The chemical problem at this site was one of mixed character. Helices and strands placed aromatic and aliphatic side chains right beside charged ones, so a binder had to cover greasy surface without stranding a charge away from water or a partner. The target was an ABM domain-containing protein from Nakamurella, and the binder a nanobody, numbered sequentially along its chain. Every structure and every change in binding came from computation, not from the bench.

The target sequence: MTGSGPRDVTYRRWRLRPGVPAEAVRDLLRARIAPHYRTLDPAVELDLEQLQDAAAVLAIARWPDRTSYDRATQGPAYQAWLEAYRPILDEWDRLVEFETEWFTRGLL

The starting nanobody: QVQLQESGGGLVQAGGSLRLSCAASGSDRPFYKMGWYRQAPGKQREFVAISRGSRTDYAGSVKGRFTISRDNAKNTVYLQMNSLEPEDTAVYYCNVGESTPPYWGQGTQVTVSA

Folding the sequences together gives this model.
């Protein structure tokens, strides 16, 4: 029960560009994306899974709650956070191409 | 509270064009991610177009016909839909933010007649 309350989850499916191994995406997420997100909200949980039947990865973000996110994503601090994120996103976009996304809410 | 208002839907003949707008209120800054989705009767909501910072992405079925754009000063995202086909008939929804749950609007109906 503790630590598993209802959370909102974003799933994004990304196609790996030709010749890009999933490990490169993992390494970028681990080294730059996850640390950057923790400066926004230390409770956000990021995960990455490789699809077994396609050259694609599934990026998963689990947010603690909407109120915390809304508070954290306001004002000049958030704008500075977005500017610092841009070069990391440029690296990401060189590795993968967006395919689709969907959203869930935990029932437990 | 963020609120979204879609507009610009309507009835159009095949081959025609429409421009949808979605204005976000309740936030004093532009959202990083803004997107368009659609839901036809009896089908699941599907991705149409997304704007993330300077990058845009489209569903394969609309590439070359639809263009997403945004006006950050107005916190508004647009969808220009050209060469419309009856299969584009759906309620079109926008959402904004990198958050979960996404903020959704109420939708605007687009109907394309043969």
């Amino acid at each position: 029960m503790t630590g598993s309350g209802p959370r909102d989850v974003t799933y994004r499916r990304w196609r790996l560009r030709p010749g890009v191994p999933a490990e490169a995406v993992r390494d970028l997420l681990r080294a730059r994306i996850a640390p950057h997100y923790r400066t926004l909200d230390p409770a956000v949980e990021l995960d990455l899974e490789q699809l077994q039947d396609a050259a694609a990865v599934l990026a998963i973000a689990r947010w603690p709650d909407r109120t915390s996110y809304d508070r954290a994503t306001q004002g000049p601090a958030y704008q500075a956070w977005l500017e610092a994120y841009r070069p990391i996103l440029d690296e990401w976009d060189r590795l993968v191409e967006f395919e689709t996304e969907w959203f869930t809410r935990g029932l437990l | 509270q963020v609120q979204l208002q879609e507009s610009g839907g309507g009835l159009v003949q095949a081959g025609g064009s429409l421009r949808l707008s979605c204005a976000a209120s309740g936030s004093d800054r532009p959202f990083y991610k803004m997107g368009w989705y659609r839901q036809a009767p009896g089908k699941q909501r599907e991705f149409v177009a997304i704007s993330r910072g300077s990058r845009t992405d489209y569903a394969g079925s609309v590439k070359g016909r639809f263009t997403i754009s945004r006006d950050n000063a107005k916190n508004t995202v647009y969808l220009q839909m050209n060469s419309l086909e009856p299969e584009d008939t759906a309620v079109y929804y926008c959402n904004v933010g990198e958050s979960t749950p996404p903020y959704w609007g109420q939708g605007t109906q687009v109907t394309v007649s043969a």

In the starting model, the binder's CDR1 lay against helical residues, CDR2 reached the target's Asp93 and Phe98, and CDR3 ran past its Thr10, Arg12, Arg66 and Tyr69. Each step was compared with the parent sequence, the best design up to that point.

Carrying S99G, the binder formed a predicted interaction that matched that of the parent sequence. In CDR3, Ser99 had packed against the target's Tyr69 and made a backbone hydrogen bond to it. Glycine bonded through its backbone to the target's Thr10 instead, apparently an even trade, and serine stayed.

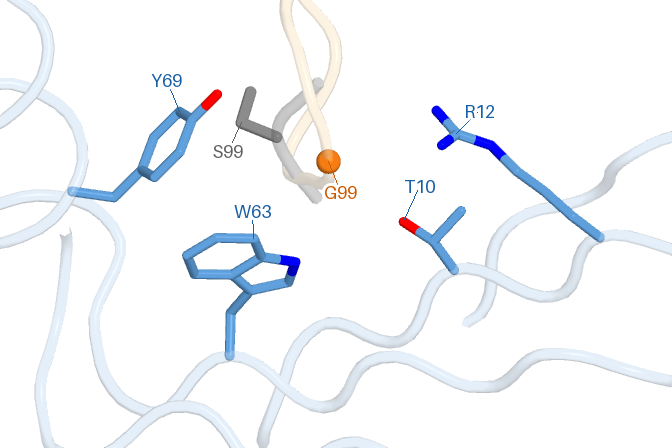
S99G, with the old side chain in gray, the new in orange, and target Thr10, Arg12, Trp63 and Tyr69 in blue. In every panel, a dashed line is a polar contact in that particular model; the description keeps to bonds found in a majority of the models.

I50Q + Y103N was likely an improvement. In CDR2, glutamine rested on the target's Phe98 as isoleucine had. In CDR3, asparagine gave up tyrosine's hydrogen bond to the target's Asp70 and only grazed Arg66. The binder's Arg55 gained a salt bridge to target Asp90, and its Thr100 settled against Tyr69. This step alone could not apportion the credit, but the pair became the parent sequence.

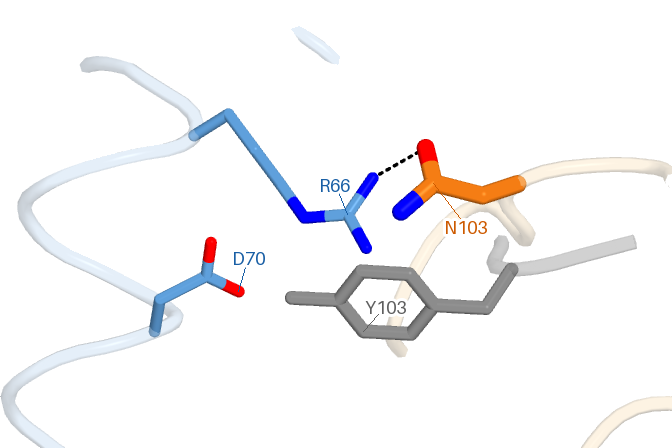
Y103N beside target Arg66 and Asp70.

For P30I, no effect on affinity was expected. This CDR1 proline only brushed the target's Gln79, and isoleucine added just a glancing touch on Leu82, probably too little burial to matter. Proline remained.

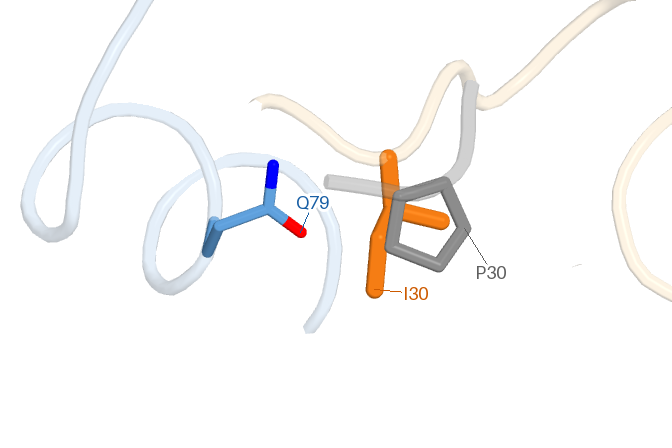
P30I beside target Gln79.

Predicted binding after N103Y was on par with that of the parent sequence. Tyrosine recovered its packing on the target's Arg66 and its bond to Asp70, while the binder's Glu98 lost a backbone bond to Tyr69. Asparagine was retained, but the tie pointed to Gln50 as the source of the earlier gain.

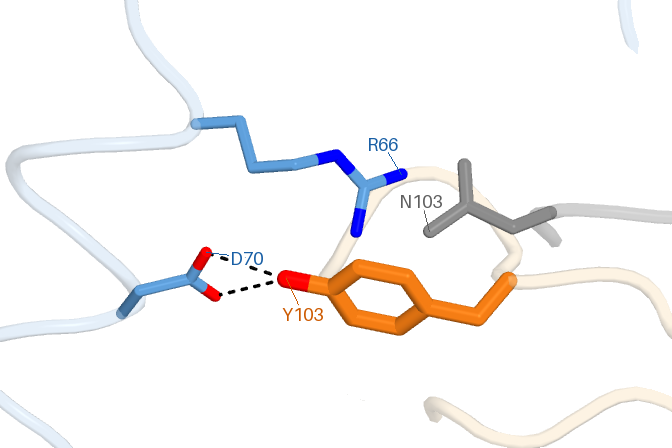
N103Y beside target Arg66 and Asp70.

When E98D was introduced, the modelled complex was no different in strength. CDR3's Glu98 had formed a salt bridge with the target's Arg12 and hydrogen bonds to its Tyr37 and Tyr69. The shorter aspartate held only a backbone bond to Arg12. Glutamate stayed, although its contacts seemed individually dispensable.

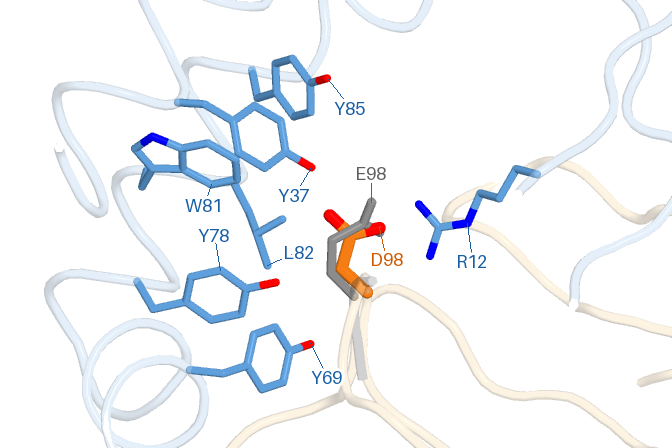
E98D among target residues including Arg12, Tyr37 and Tyr69.

With Q50Y, the computed interaction was far weaker than that of the parent sequence. Tyrosine still lay on the target's Phe98, but the binder's Arg55 lost its bridge to Asp90. Since isoleucine and glutamine had both fitted, the ring may have been too bulky, though the contacts hardly explained so large a drop. It was discarded.

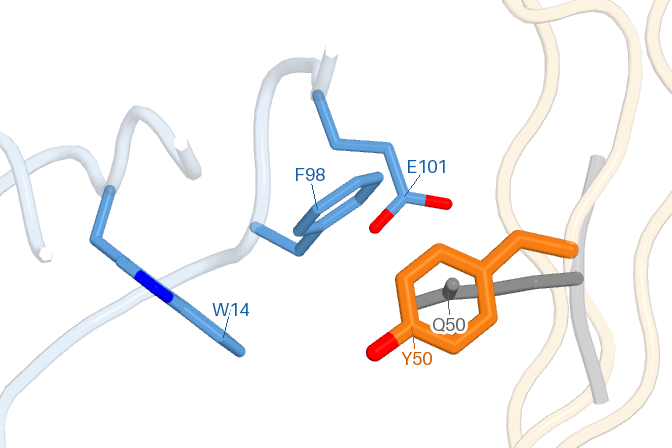
Q50Y beside target Trp14, Phe98 and Glu101.

Y32S + G97A was likely a major setback. CDR1's Tyr32 had covered the target's Leu82 and Leu89, and CDR3's Gly97 had just reached Tyr69. The variant could not be placed reliably on the target and was dropped. Lost hydrophobic cover or a methyl group crowding the loop could have been responsible.

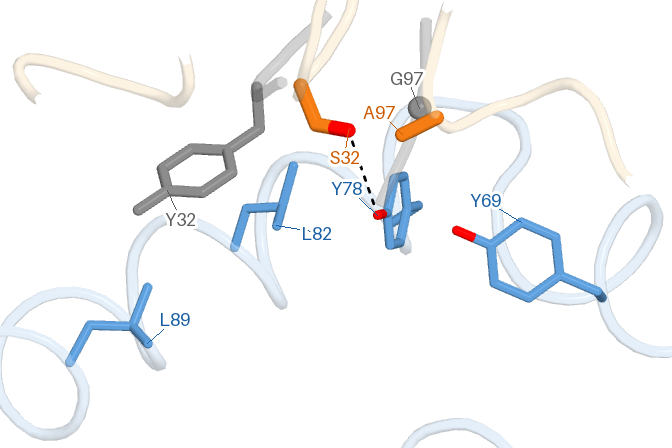
Y32S + G97A with target Tyr69, Tyr78, Leu82 and Leu89.

The expected effect of R55F + E98K on affinity was detrimental. CDR2's Arg55 had bridged the target's Asp90 and Asp93, whereas phenylalanine leaned on Arg86 and Leu89. Lysine, replacing the partner of the target's Arg12, merely skimmed target residues 98 to 100 in a different pose. Both replacements undid charge pairs, so neither could be blamed alone, and neither was kept.

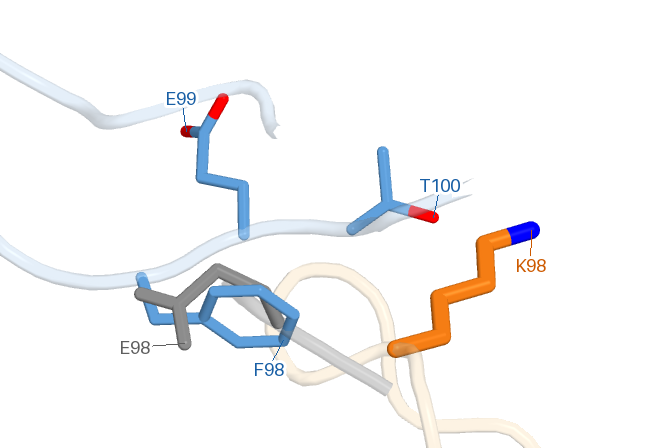
E98K near target Phe98, Glu99 and Thr100, with the old binder laid onto the new pose.

After R29Q, computed binding was level with that of the parent sequence. Glutamine packed on the target's Gln79 just as this CDR1 arginine had, suggesting that the contact needed no charge. The binder's Glu98 lost its bond to target Tyr37 at no evident cost. Arginine stayed.

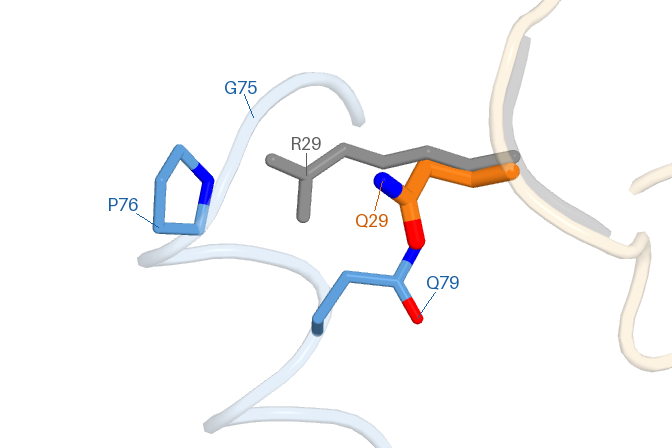
R29Q beside target Gly75, Pro76 and Gln79.

Y32R left the predicted complex neither tighter nor weaker. The pose changed, however: where tyrosine had covered the target's leucines, arginine formed a salt bridge with Glu97, close to the like charge of Arg15. This was another way of docking, so it said little about arginine's fit in the original one. Tyrosine was retained.

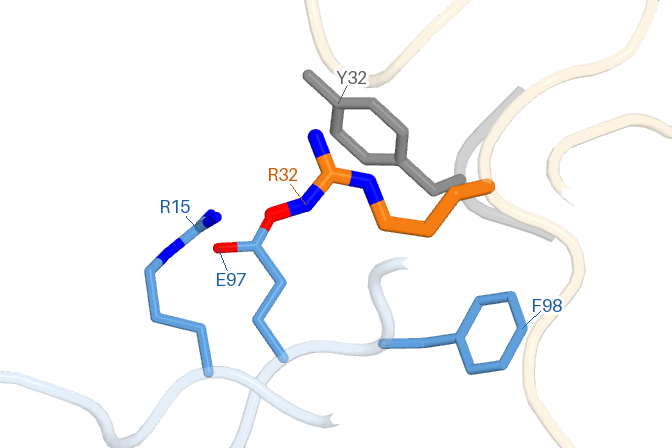
Y32R near target Arg15, Glu97 and Phe98, with the old binder laid onto the new pose.

Carrying P30L + R52T, the binder was predicted to hold the target far more weakly than the parent sequence did. CDR2's Arg52 had packed on the target's Trp14 and paired with Asp93, but threonine found no lasting partner. The pose shifted, leucine grazed target Arg86 and Leu89, and the binder's Arg55 and Glu98 lost polar contacts. Isoleucine had been tolerated at position 30, which made the missing arginine the likelier culprit. The pair was rejected.

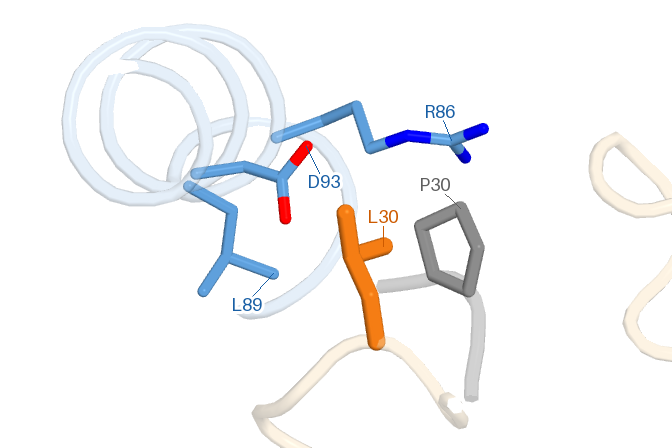
P30L near target Arg86, Leu89 and Asp93, with the old binder laid onto the new pose.

R52E + S99T was likely a setback. Glutamate paired with the target's Arg12 in place of Asp93, and the binder's Arg55 lost its bridge to Asp90. Ser99 had been hydrogen bonded to the target's Thr10, Arg12, Tyr37 and Trp63, while threonine only packed on Tyr69. Either the charge reversal or the added branch might have hurt, and both were set aside.

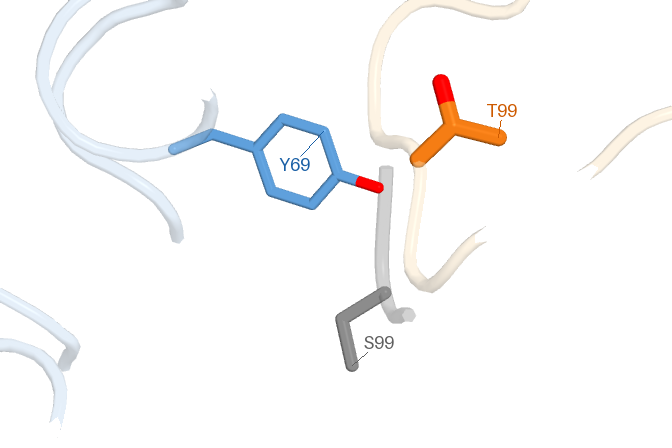
S99T beside target Tyr69, with the old binder laid onto the new pose.

For G97L + P101H, the computed effect on affinity was detrimental. Leucine found no stable contact. CDR3's Pro101 had packed on the target's Asp8 and Phe103 and made a backbone bond to Arg66, whereas histidine only rested on Arg66. The binder's Ser99 also left Trp63. Glycine and proline may have been shaping the loop, and both stayed.

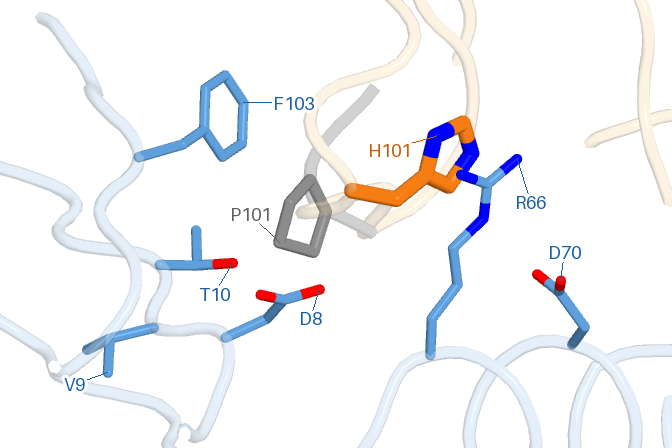
P101H among target residues including Asp8, Arg66 and Phe103.

Predicted binding after P102M was better than that of the parent sequence. Oddly, this CDR3 replacement surrendered packing on the target's Phe103 for faint touches on Arg66 and Asp70. Nearby, the binder's Ser99 gained a backbone bond to Tyr69 and its Thr100 packed on Trp63, though other loop contacts were lost. Removing the proline ring perhaps let the loop settle differently. Met102 was carried forward.

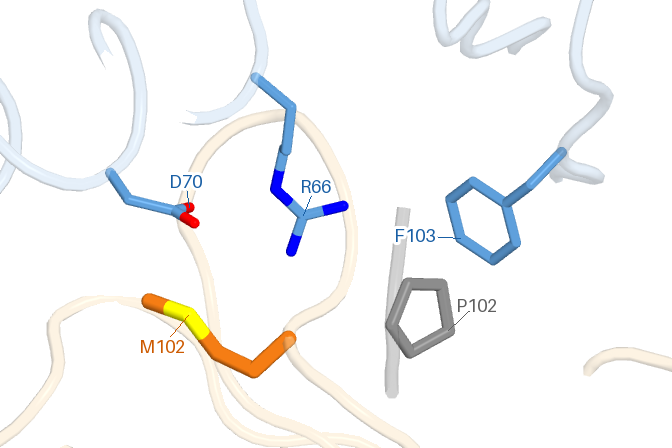
P102M beside target Arg66, Asp70 and Phe103.

When R52P + P101Q was introduced, the modelled complex was far weaker, with no trustworthy pose. The binder's Arg52 had supplied a salt bridge to target Asp93, and its Pro101 had engaged Arg66 and Phe103. Those losses, or a proline distorting CDR2, could have accounted for it. The parent sequence stood.

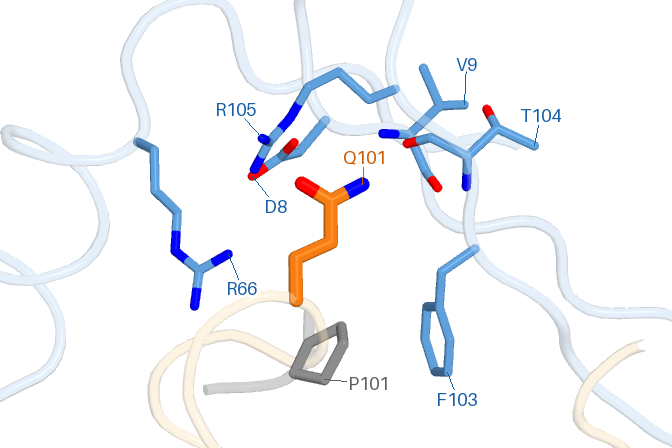
P101Q near target Asp8, Arg66 and Phe103, with the variant laid onto the earlier design's pose.

With T100I, the predicted interaction was stronger than that of the parent sequence. CDR3's Thr100 had sat against the target's Trp63 and Tyr69. Isoleucine preserved that packing and the backbone bond to Tyr69 while reaching Asp8 and Arg66, and the binder's Ser99 gained a hydrogen bond to Thr10. A larger nonpolar branch plausibly filled this aromatic niche better. It entered the parent sequence.

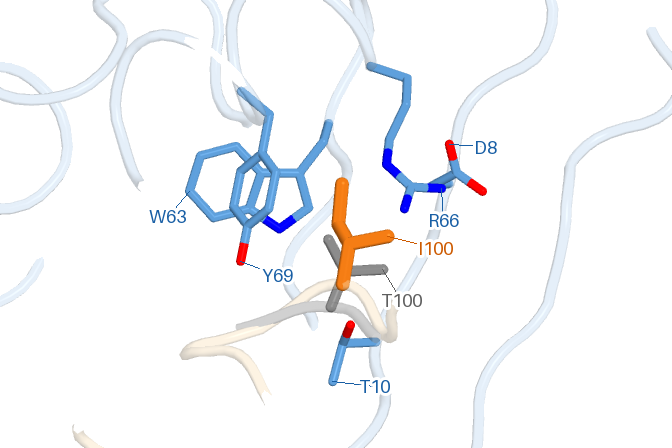
T100I among target Asp8, Thr10, Trp63, Arg66 and Tyr69.

I100D was likely a severe setback. Aspartate lost isoleucine's packing and scarcely reached the target's Tyr69. The pose shifted, breaking the framework salt bridge from binder Lys63 to target Glu97. A carboxylate is costly to strip of water, which would fit a niche that accepted threonine and preferred isoleucine. Isoleucine stayed.

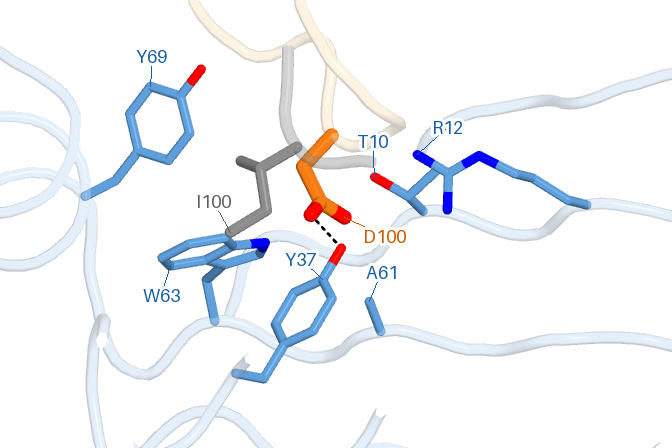
I100D near target residues including Trp63 and Tyr69, with the old binder laid onto the new pose.

The expected effect of N103Y, on this parent sequence, was strongly detrimental. Asparagine had only brushed the target's Arg66, but tyrosine now made no consistent contact. The binder's Arg29 left Pro76, and its Ser99 lost a bond to Thr10. Because the same replacement had been neutral earlier, a loop containing Ile100 and Met102 apparently no longer accommodated it. Asparagine remained.

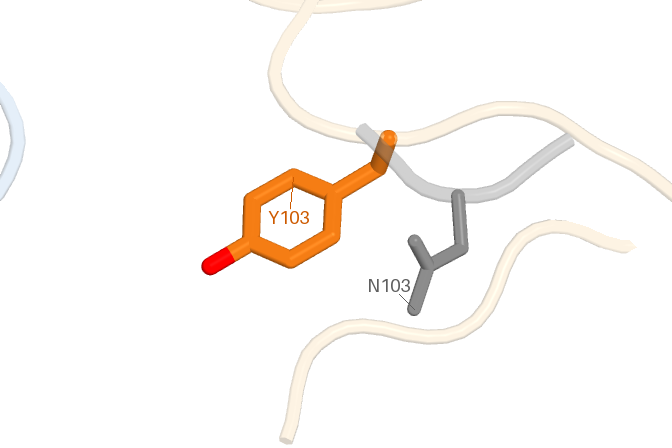
N103Y, with the old binder laid onto the new pose and no target residue close enough to draw.

Computed binding after R29L + R55G was worse than that of the parent sequence. Leucine kept arginine's contact with the target's Gln79 but not Pro76, and glycine abandoned the salt bridge to Asp93. Glutamine had been tolerated at position 29, so Arg55 seemed the more probable loss, though it was not isolated. Neither replacement was kept.

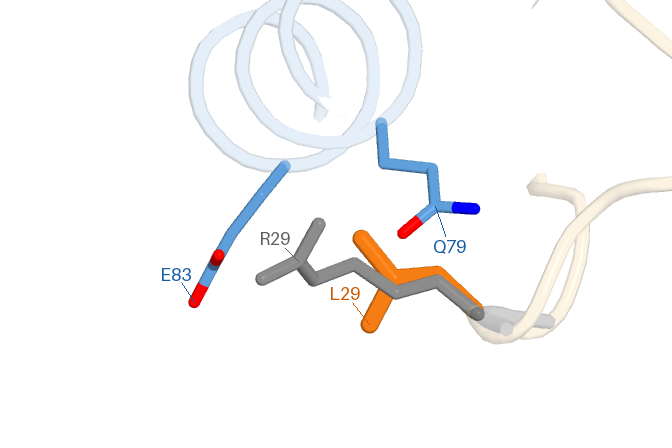
R29L near target Gln79 and Glu83, with the old binder laid onto the new pose.

The best design overall carried I50Q + T100I + P102M + Y103N. It had a confidently modelled interface and was predicted to bind far better than the start.

Its sequence: QVQLQESGGGLVQAGGSLRLSCAASGSDRPFYKMGWYRQAPGKQREFVAQSRGSRTDYAGSVKGRFTISRDNAKNTVYLQMNSLEPEDTAVYYCNVGESIPMNWGQGTQVTVSA

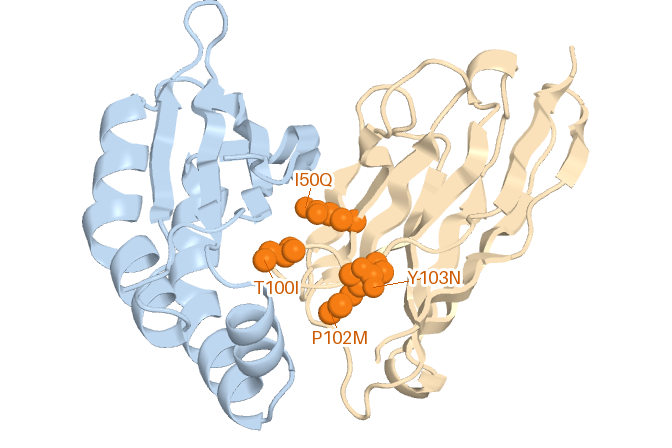
The final complex, with the target pale blue, the binder pale orange and the side chains that differ from the start as orange spheres.

What the predictions favored, then, was a nonpolar branched side chain at binder position 100, against the target's Trp63 and Tyr69. Around it they favored Ser99 bonding to target Thr10, Pro101 beside Arg66 and Phe103, methionine over proline at 102 and, in that loop, asparagine at 103. Glutamine suited position 50, on the target's Phe98. Arginines at 52 and 55 faced the target's Asp93, and every variant lacking either fared worse, though always with a second replacement present. The same caveat applied to keeping Gly97 and Pro101.

The binder's Tyr32 covered the target's Leu82 and Leu89, and its Glu98 paired with Arg12, though each allowed a substitute, as did positions 29 and 30. Untested framework contacts completed the interface, with the binder's Tyr37, Phe47, Lys63 and Trp104 meeting the target's Glu101, Phe98, Glu97 and Phe103. The clearest things to avoid were aspartate at binder position 100, tyrosine at 50, and tyrosine at 103 once the neighboring loop had changed.